The target is a stress protein from Synechococcales, and the binder is a 64-residue minibinder.

Target sequence: MEPEPLVCHILLICFTEKTSEAKIAEIWSLFEDLPNGCDGIEGIISVQCGSNNSPEGLSKGFTHSVVVMFDSVAARDAYTGTSTQPAAIKHLALKDVFLPAIKDIIVLDFSPGS

Starting binder: EKYYVSFKAKDEDGKYPAWVYILEDNGVTVFPIEDDDLVKKYGEKNAVFSFDSEEAYLEWLKNQ

A model of the two together, with the target as the first chain:
Amino acid sequence: MEPEPLVCHILLICFTEKTSEAKIAEIWSLFEDLPNGCDGIEGIISVQCGSNNSPEGLSKGFTHSVVVMFDSVAARDAYTGTSTQPAAIKHLALKDVFLPAIKDIIVLDFSPGS
Amino acid sequence: EKYYVSFKAKDEDGKYPAWVYILEDNGVTVFPIEDDDLVKKYGEKNAVFSFDSEEAYLEWLKNQ
């Protein structure tokens, strides 16, 4: 029996200069709340948010990161939406607060072992 | 009620997926955006808009 492939959903973030620490904390709370409530996203294994503390000088200006681990492609697709599937409401509510606060973002998704 | 309008970057087929979400007390209605001009205008930006009423949404739509 083959387990469903996990999906690691990674955001590399550069916030605008006007984005306060309080705003970042609010955004972290929204990410961390994704699994919670009646509209909570099913299939989230973990949510990790933080400041970039890499010492290697290879960050290219990205200052923060969020990593969401999903237990399946289907769980990730239900959250983000696809070309044929709408996104979860919590994804939209999060983006509504999150997107105006950022200057730049890179998003990478992969399944471990691929 | 609350409205979201969401646009995504091009999919594998070169289309910009876009939807309207209507949140009401008893549920959510979702339908695709078929206005090619809107999709072209906002698709590459991954834009999300929110509105606190149908009136606000319709006014935004009228001004596009």
């Amino acid at each position: 029996m083959e387990p469903e492939p996990l999906v690691c959903h990674i955001l590399l973030i550069c916030f605008t200069e006007k984005t306060s620490e309080a705003k970042i904390a609010e955004i972290w709370s929204l990410f961390e709340d994704l699994p919670n409530g009646c509209d909570g996203i099913e299939g989230i294994i973990s949510v990790q948010c933080g400041s970039n503390n890499s010492p290697e000088g290879l960050s290219k200006g990205f200052t923060h990161s969020v990593v969401v681990m999903f237990d399946s492609v289907a769980a990730r697709d239900a959250y983000t939406g696809t070309s044929t599937q709408p996104a979860a409401i919590k994804h939209l509510a999060l983006k509504d607060v999150f997107l105006p606060a950022i200057k730049d973002i890179i998003v990478l998704d992969f399944s471990p072992g691929s | 009620e609350k409205y979201y309008v969401s646009f995504k970057a091009k999919d594998e087929d070169g289309k910009y997926p876009a939807w309207v979400y209507i949140l009401e007390d008893n549920g959510v209605t979702v339908f695709p955006i078929e206005d090619d001009d809107l999709v072209k205008k906002y698709g590459e930006k991954n834009a999300v808009f929110s509105f606190d009423s149908e009136e606000a949404y319709l006014e935004w739509l009228k001004n596009q």

Structures and outcomes alike are computed here: every change in binding is a prediction, not a measurement.

## Trial 1: position 4

The first mutant has isoleucine in place of Tyr4. This residue sits on the binder's first strand, where its aromatic ring lies against the target's Leu92, Ala93 and Asp96. The starting design serves as the reference.

The edit is predicted to impair binding by a large margin, and the reference stays as it is. The model no longer places Ile4 reliably against the target. Isoleucine is greasy but smaller than tyrosine, with neither ring nor hydroxyl, so it probably cannot cover the same mixed patch of apolar and acidic residues.

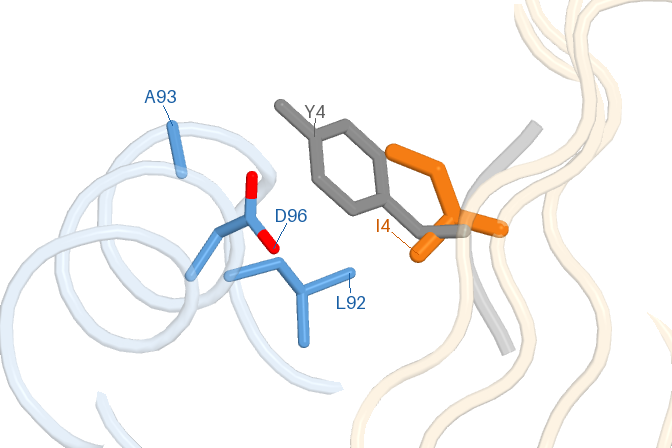
Isoleucine (orange) in place of Tyr4 (gray), with the target's Leu92, Ala93 and Asp96 in blue. Only one of the repeated predictions is pictured each time, with dashes for its possible hydrogen bonds; the description keeps to bonds found in a majority of the models.

## Trial 2: position 21

Next comes histidine in place of Tyr21, in the middle of the binder's second strand. The tyrosine touches the target's Pro86, Ile89 and Leu92, and its side chain hydrogen-bonds to the backbone of Ala87.

By the score, this mutant and the reference are about level, so the edit is not carried forward. His21 keeps the hydrogen bond to Ala87 and its contacts with Ile89 and Leu92, but gives up Pro86. Histidine is also aromatic and polar, which may be why it stands in for tyrosine so well.

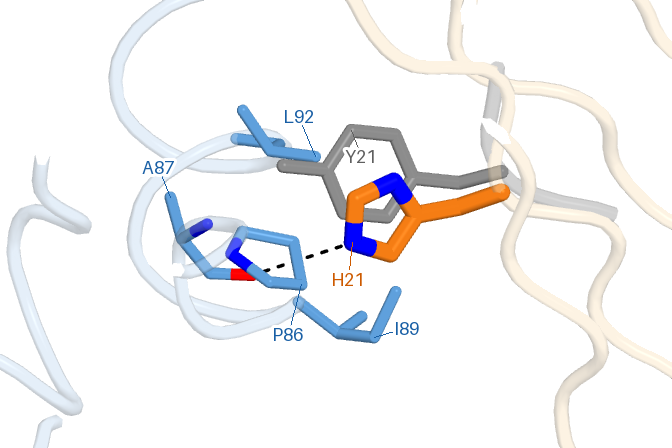
Histidine in place of Tyr21, shown with the target's Pro86, Ala87, Ile89 and Leu92.

## Trial 3: position 21

The same tyrosine is changed again, this time to arginine. The reference is still the starting design, so the contacts at stake are the same: Pro86, Ile89, Leu92 and the backbone of Ala87.

Here the modelled interface deteriorates badly, and the edit is dropped. Arg21 has no dependable placement on the target. A likely reason is that arginine brings a full positive charge and no aromatic ring to a patch made largely of apolar side chains.

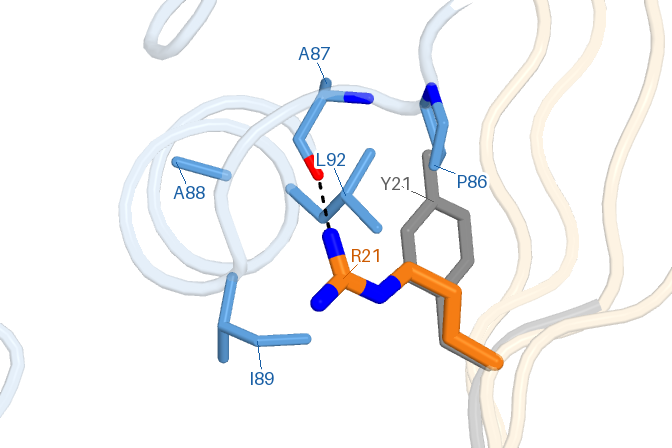
Arginine in place of Tyr21, shown with the target's Pro86, Ala87, Ala88, Ile89 and Leu92.

## Trial 4: position 48

This mutant carries phenylalanine in place of Val48, on the binder's fourth strand. The valine is small and reaches only one target residue, Lys95.

The mutant is expected to be a stronger binder, by a plain margin, and becomes the new reference. Phe48 now covers Leu92, Lys95, Asp96 and Leu99 on the target. Elsewhere, the binder's Lys2 forms a salt bridge with Asp96, and Lys8 no longer sits close to the like-charged Lys95. The larger apolar ring probably helps by burying more of the target's surface.

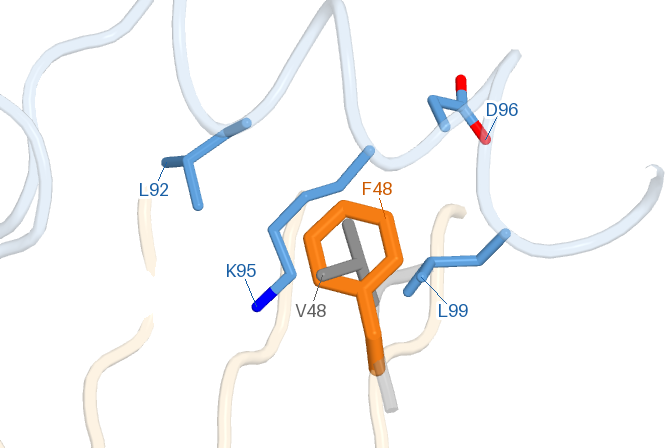
Phenylalanine in place of Val48, shown with the target's Leu92, Lys95, Asp96 and Leu99.

## Trial 5: positions 21, 23 and 48

Three edits arrive together: histidine in place of Tyr21, asparagine in place of Leu23 and tyrosine in place of Phe48. In the reference, Tyr21 touches Pro86, Ala87 and Leu92 and bonds to the backbone of Ala87. Leu23, on the same strand, rests against Ile89, while Phe48 covers its four target residues.

The triple mutant is far inferior by the score, and Phe48 and its neighbors are retained. None of the three new side chains has a trustworthy position against the target. Histidine at 21 alone made little difference in the starting design, but this result cannot divide the loss among the edits.

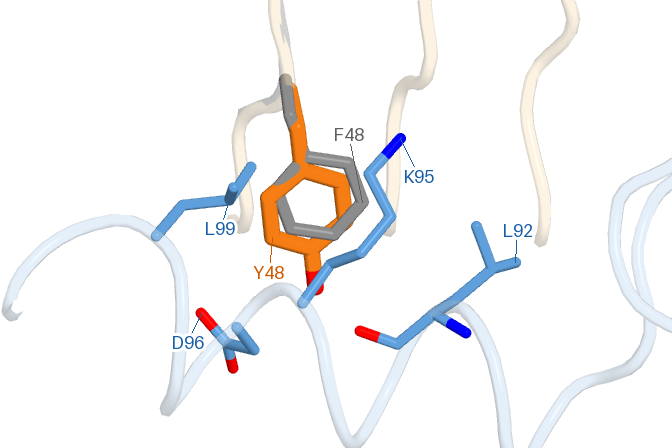
Tyrosine in place of Phe48, laid onto the earlier design's pose, with the target's Leu92, Lys95, Asp96 and Leu99.

## Trial 6: positions 2, 4 and 17

This mutant combines tryptophan in place of Lys2, isoleucine in place of Tyr4 and asparagine in place of Pro17. Lys2 holds a salt bridge with the target's Asp96, Tyr4 touches Leu92 and Asp96, and Pro17, in a loop, leans on Thr82 and Ser83.

Binding is predicted to be much weaker, and all three edits are left behind. Trp2 touches Ala93 and Asp96 but cannot replace the salt bridge, having no charge. Ile4 keeps only Leu92. Asn17 holds its contacts and adds a hydrogen bond to the backbone of Thr82. Isoleucine at 4 was costly by itself in the starting design, so it may contribute here, though the shares remain unknown.

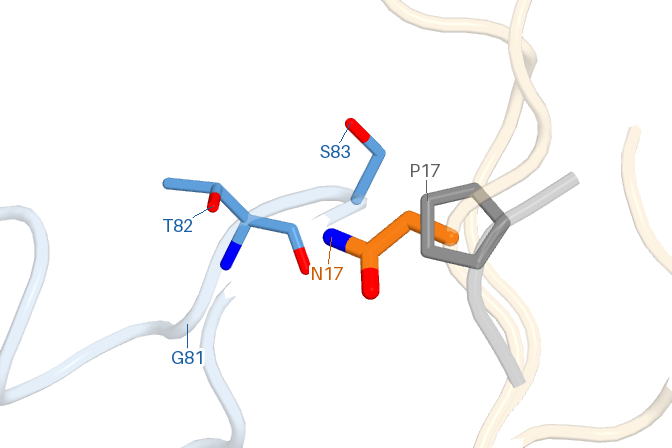
Asparagine in place of Pro17, shown with the target's Gly81, Thr82 and Ser83.

## Trial 7: positions 8, 11 and 48

Arginine in place of Lys8, serine in place of Asp11 and glutamate in place of Phe48 are tried as a set. The first two positions lie in a loop, where Lys8 hydrogen-bonds to the backbone of Thr80 and Asp11 to Ser83. Phe48 covers Leu92, Lys95, Asp96 and Leu99.

The modelled interface deteriorates severely, so the reference is unchanged. No new side chain is placed with confidence. Glutamate swaps an apolar ring for a negative charge in a neighborhood that includes Leu92, Leu99 and the acidic Asp96, which may hurt, but the set does not show which edit matters most.

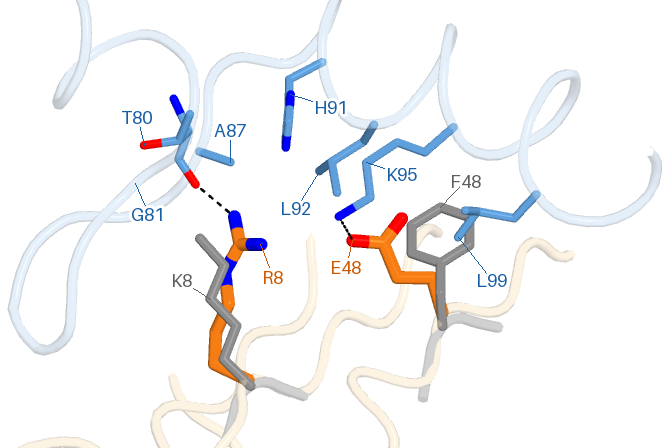
Glutamate in place of Phe48 and arginine in place of Lys8, with the target's Thr80, Gly81, Ala87, His91, Leu92, Lys95 and Leu99.

## Trial 8: position 48

Tyrosine in place of Phe48 now appears alone. The two side chains differ by a single hydroxyl group, and the phenylalanine touches Leu92, Lys95, Asp96 and Leu99.

Even so, the mutant is expected to be a much weaker binder, and Phe48 stays. Tyr48 preserves all four contacts and even gains a hydrogen bond to the backbone of Leu92. The contacts therefore do not explain the result.

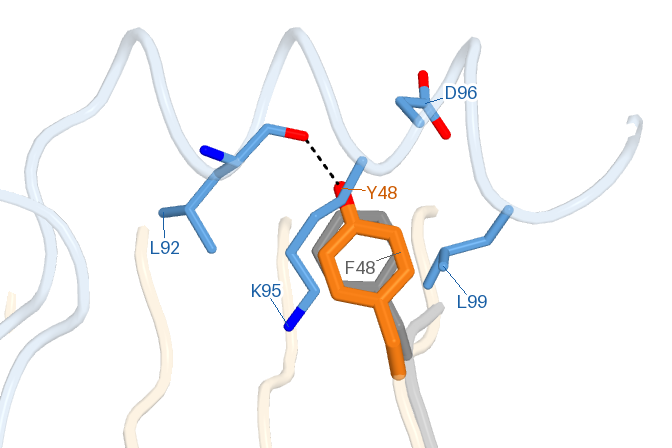
Tyrosine in place of Phe48, shown with the target's Leu92, Lys95, Asp96 and Leu99.

## Trial 9: positions 4, 11 and 48

Another set of three: phenylalanine in place of Tyr4, lysine in place of Asp11 and proline in place of Phe48. Tyr4 touches Leu92 and Asp96, Asp11 hydrogen-bonds to Ser83, and Phe48 covers its usual four residues.

By the score this mutant is far inferior, and none of its edits is kept. The model is unsure where any of the three sits. Proline lacks the aromatic ring that covers the target at 48, and lysine reverses the charge at 11. Either could contribute, but nothing separates them.

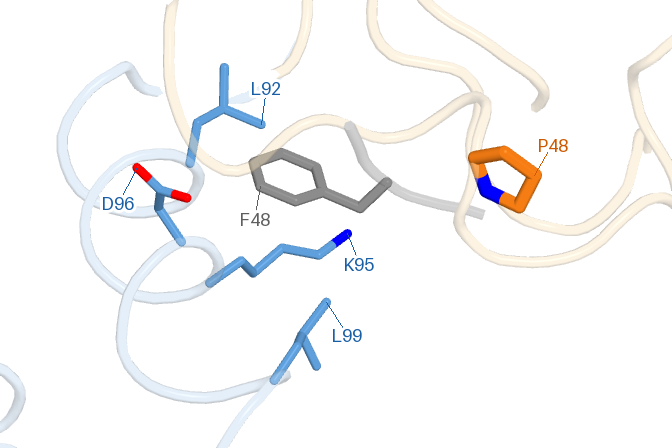
Proline in place of Phe48, laid onto the earlier design's pose, with the target's Leu92, Lys95, Asp96 and Leu99.

## Trial 10: position 8

Asparagine takes the place of Lys8 in the loop after the first strand. The lysine side chain hydrogen-bonds to the backbone of Thr80.

The edit is predicted to improve binding by a plain margin, and the reference now carries Asn8 alongside Phe48. On paper the contacts look poorer: the hydrogen bond to Thr80 disappears, leaving only a slight touch on Lys95. One possible gain is electrostatic, since asparagine is neutral and removes a positive charge from the neighborhood of the target's own lysine.

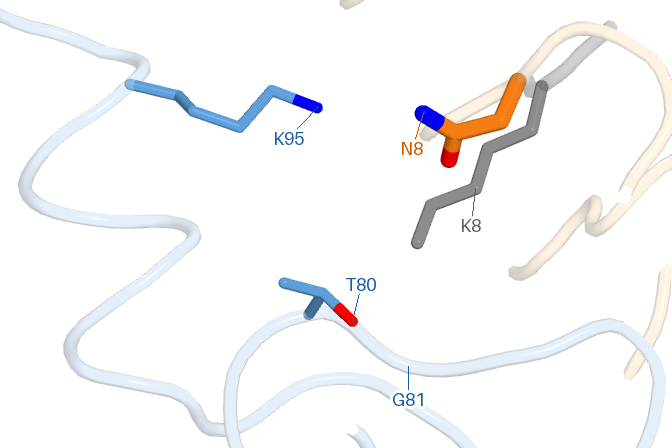
Asparagine in place of Lys8, shown with the target's Thr80, Gly81 and Lys95.

## Trial 11: positions 21, 30 and 48

Leucine in place of Tyr21, isoleucine in place of Val30 and glycine in place of Phe48 are combined. Tyr21 touches Pro86, Ala87 and Leu92 and bonds to the backbone of Ala87. Val30, on the third strand, meets Pro86. Phe48 spans Leu92, Lys95, Asp96 and Leu99.

The mutant is predicted to bind far less well, and the reference stands. The binder shifts on the target, and the salt bridge from Lys2 to Asp96 is lost. Leu21 still finds apolar neighbors and Ile30 keeps Pro86, but Gly48 makes only faint contact, as expected of a residue with no side chain to speak of. That makes glycine a suspect, not a proven cause.

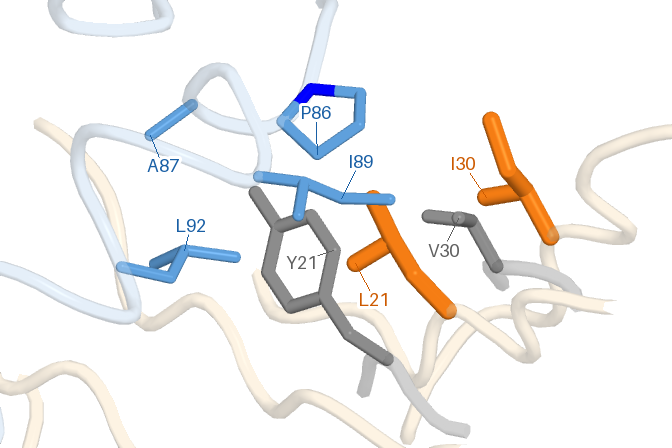
Leucine in place of Tyr21 and isoleucine in place of Val30, with the target's Pro86, Ala87, Ile89 and Leu92.

## Trial 12: position 16

Here arginine replaces Tyr16, a loop residue that makes only a marginal contact with the target's Ser83.

For so small a contact the effect is striking: the mutant is far inferior by the score, and Tyr16 remains. Arg16 has no lasting contact, and neighboring binder residues also lose theirs, including Trp19's hydrogen bond to the backbone of Thr82. Tyr16 may matter mainly by supporting the loop around it.

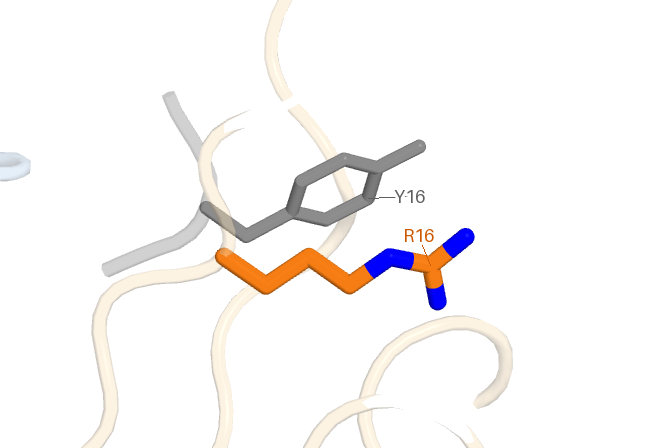
Arginine in place of Tyr16; no target residue is close enough to be drawn.

## Trial 13: position 36

Glutamate replaces Asp36 on the binder's first helix. The aspartate has no steady contact with the target.

The prediction barely moves, and the edit is not adopted. Glu36 does not reach the target either, and it carries the same negative charge on a slightly longer side chain, so a neutral result is unsurprising.

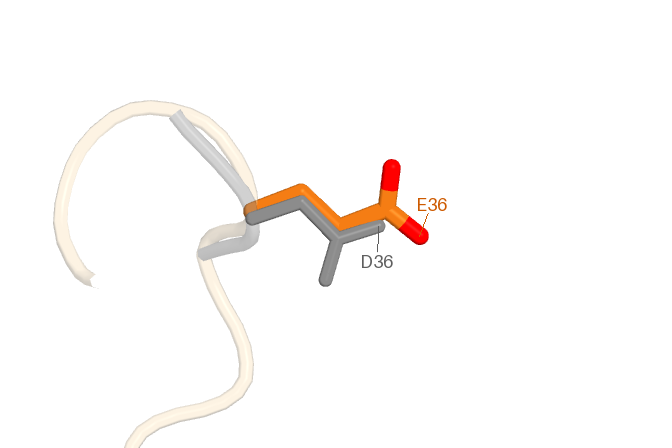
Glutamate in place of Asp36; no target residue is close enough to be drawn.

## Trial 14: position 21

Tyr21 is edited again, now to proline. The tyrosine still contacts Pro86, Ala87 and Leu92 and hydrogen-bonds to the backbone of Ala87.

The modelled interface deteriorates sharply, and Tyr21 is kept. Pro21 has no reliable placement. Its small side chain has no ring of the aromatic kind and no polar group to restore the bond to Ala87, which probably accounts for part of the loss.

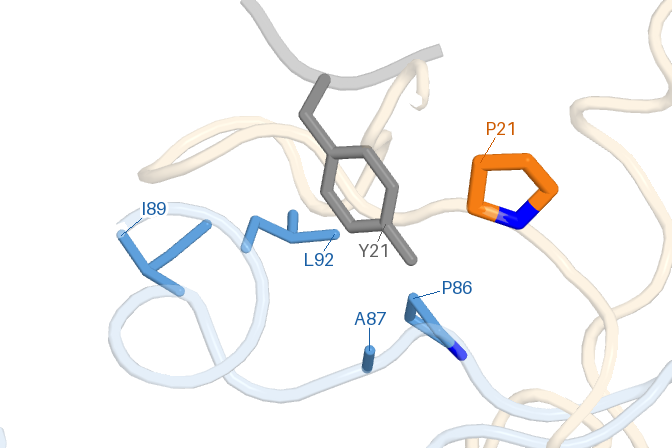
Proline in place of Tyr21, laid onto the earlier design's pose, with the target's Pro86, Ala87, Ile89 and Leu92.

## Trial 15: position 48

Asparagine is now tried alone in place of Phe48, which lies over Leu92, Lys95, Asp96 and Leu99.

It is expected to be a much weaker binder, so the phenylalanine survives. Asn48 forms a hydrogen bond to the backbone of Leu92 and still meets Lys95, but loses the rest of the surface, and Lys2's salt bridge goes too. A small polar side chain probably cannot make up for the lost apolar cover.

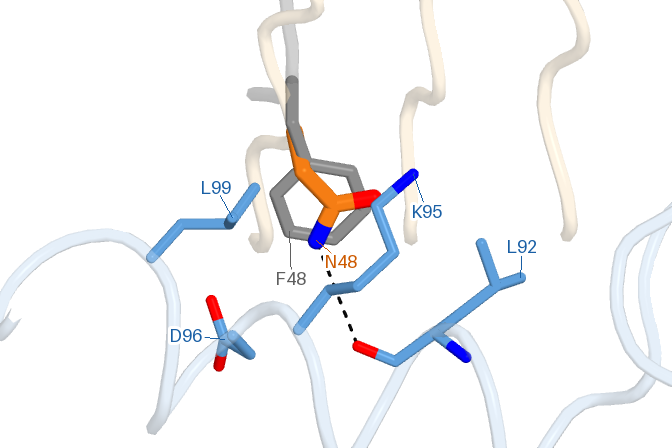
Asparagine in place of Phe48, shown with the target's Leu92, Lys95, Asp96 and Leu99.

## Trial 16: position 56

Glutamate replaces Ala56 on the binder's second helix, a position without steady target contact.

Mutant and reference come out about equal, and Ala56 stays. Glu56 makes no steady contact either; the added charge seems to lie too far from the interface to matter.

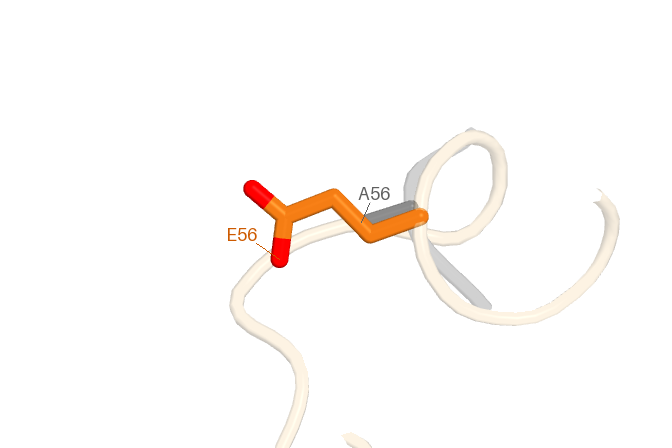
Glutamate in place of Ala56; no target residue is close enough to be drawn.

## Trial 17: positions 17, 23 and 36

This mutant joins serine in place of Pro17, glutamate in place of Leu23 and glutamate in place of Asp36. Pro17 touches Thr82 and Ser83, Leu23 rests on Ile89, and Asp36 has no steady contact.

The set is predicted to improve binding plainly, and all three edits enter the reference. Ser17 hydrogen-bonds to the backbone of Ser83, which proline's side chain cannot do. Glu23 stays against Ile89 but comes close to the like-charged Asp39, an apparent drawback. Elsewhere, Asn8 gains a hydrogen bond to the backbone of Thr82. Glu36 was neutral alone, so the gain more likely comes from 17, 23 or both, which no trial separates.

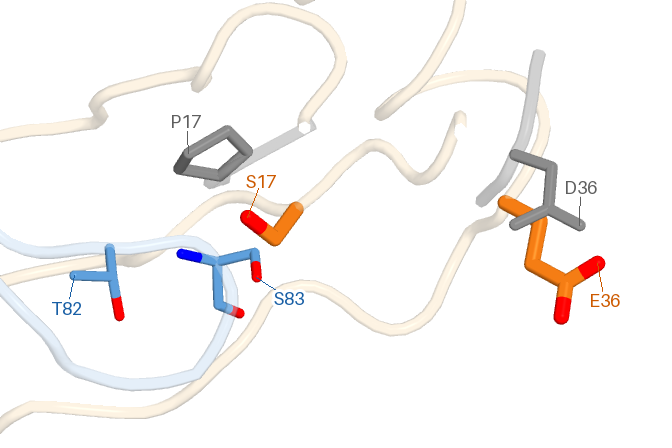
Serine in place of Pro17 and glutamate in place of Asp36, with the target's Thr82 and Ser83.

## Trial 18: position 48

Valine, the residue of the starting design, returns in place of Phe48. The phenylalanine covers Leu92, Lys95, Asp96 and Leu99.

The mutant is far inferior by the score, and Phe48 is retained. Val48 touches only Lys95, and the salt bridge between Lys2 and Asp96 disappears again. This mirrors the earlier change in the other direction and fits the idea that valine is too small here.

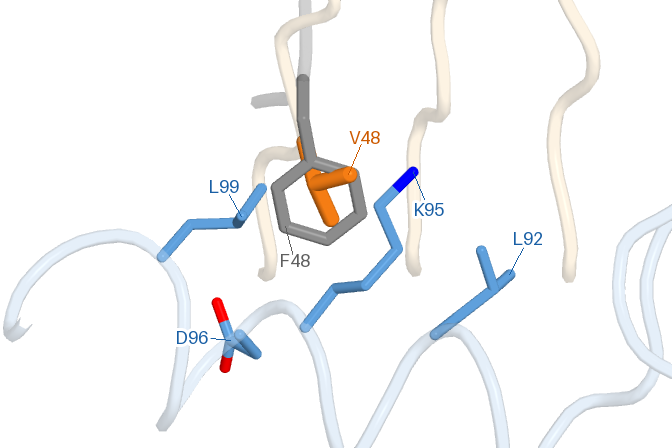
Valine in place of Phe48, shown with the target's Leu92, Lys95, Asp96 and Leu99.

## Trial 19: positions 19, 28 and 48

The last set has methionine in place of Trp19, phenylalanine in place of Val28 and tryptophan in place of Phe48. Trp19 covers Thr84, Gln85 and Pro86, Val28 meets Ile89, and Phe48 holds its four residues.

Predicted binding is much weaker, and the reference is unchanged. None of the new side chains is placed reliably. Methionine gives up an aromatic ring at 19, while the other two edits add bulk; the trial cannot say which change does the damage.

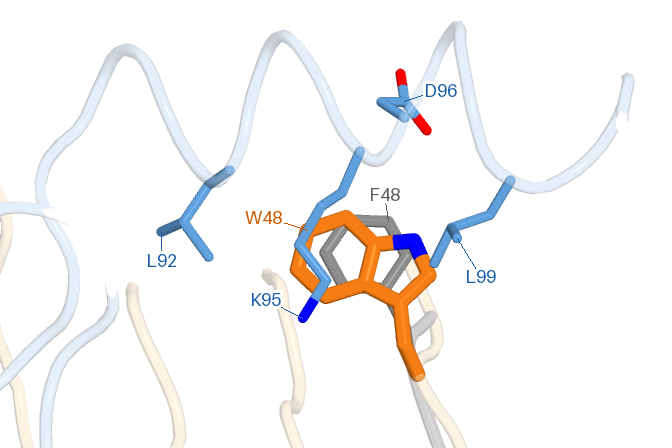
Tryptophan in place of Phe48, shown with the target's Leu92, Lys95, Asp96 and Leu99.

## The best design

The overall best is the mutant from trial 17. It carries Asn8, Ser17, Glu23, Glu36 and Phe48, and is predicted to bind far better than the starting design.

Final binder: EKYYVSFNAKDEDGKYSAWVYIEEDNGVTVFPIEDEDLVKKYGEKNAFFSFDSEEAYLEWLKNQ

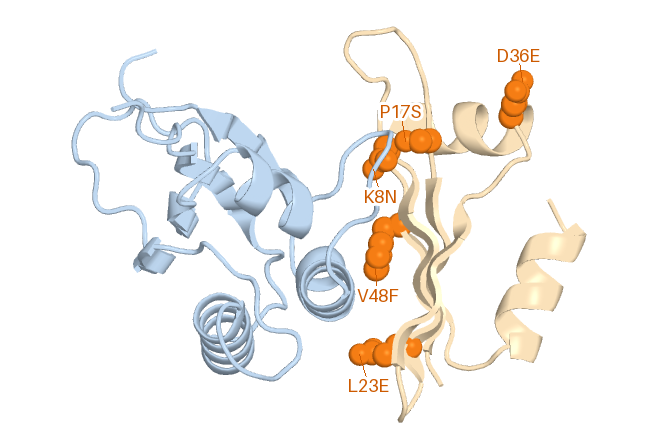
The whole final complex, target in pale blue and binder in pale orange, with the side chains that differ from the start as orange spheres.

## What this target wants from a binder

The predictions favor a broad, largely apolar contact with the target's Ile89, Leu92 and Leu99, framed by polar contacts at its edges. Position 48 is the clearest case. It wants phenylalanine: valine, asparagine and tyrosine each score far worse alone, though tyrosine's failure remains unexplained. Glutamate, proline, glycine and tryptophan appear only in losing sets, so their own effects are unproven.

Position 4 favors tyrosine over isoleucine; phenylalanine there is unresolved. Position 21 suits an aromatic side chain that can also hydrogen-bond to the backbone of Ala87. Tyrosine does this, and histidine matched it in the starting design, whereas arginine and proline are best avoided. Lys2 is worth keeping for its salt bridge with Asp96, although its replacement was only tested in company.

In the loops, neutral asparagine is favored over lysine at 8, near the target's Lys95. Tyr16 should stay despite its scant contact, at least in preference to arginine. Serine at 17 and glutamate at 23 are favored as a pair, with their separate merits open. Trp19 contributes contacts with Thr84, Gln85 and Pro86, but its replacement was never isolated. Positions 36 and 56, away from the target, tolerate glutamate and offer little leverage.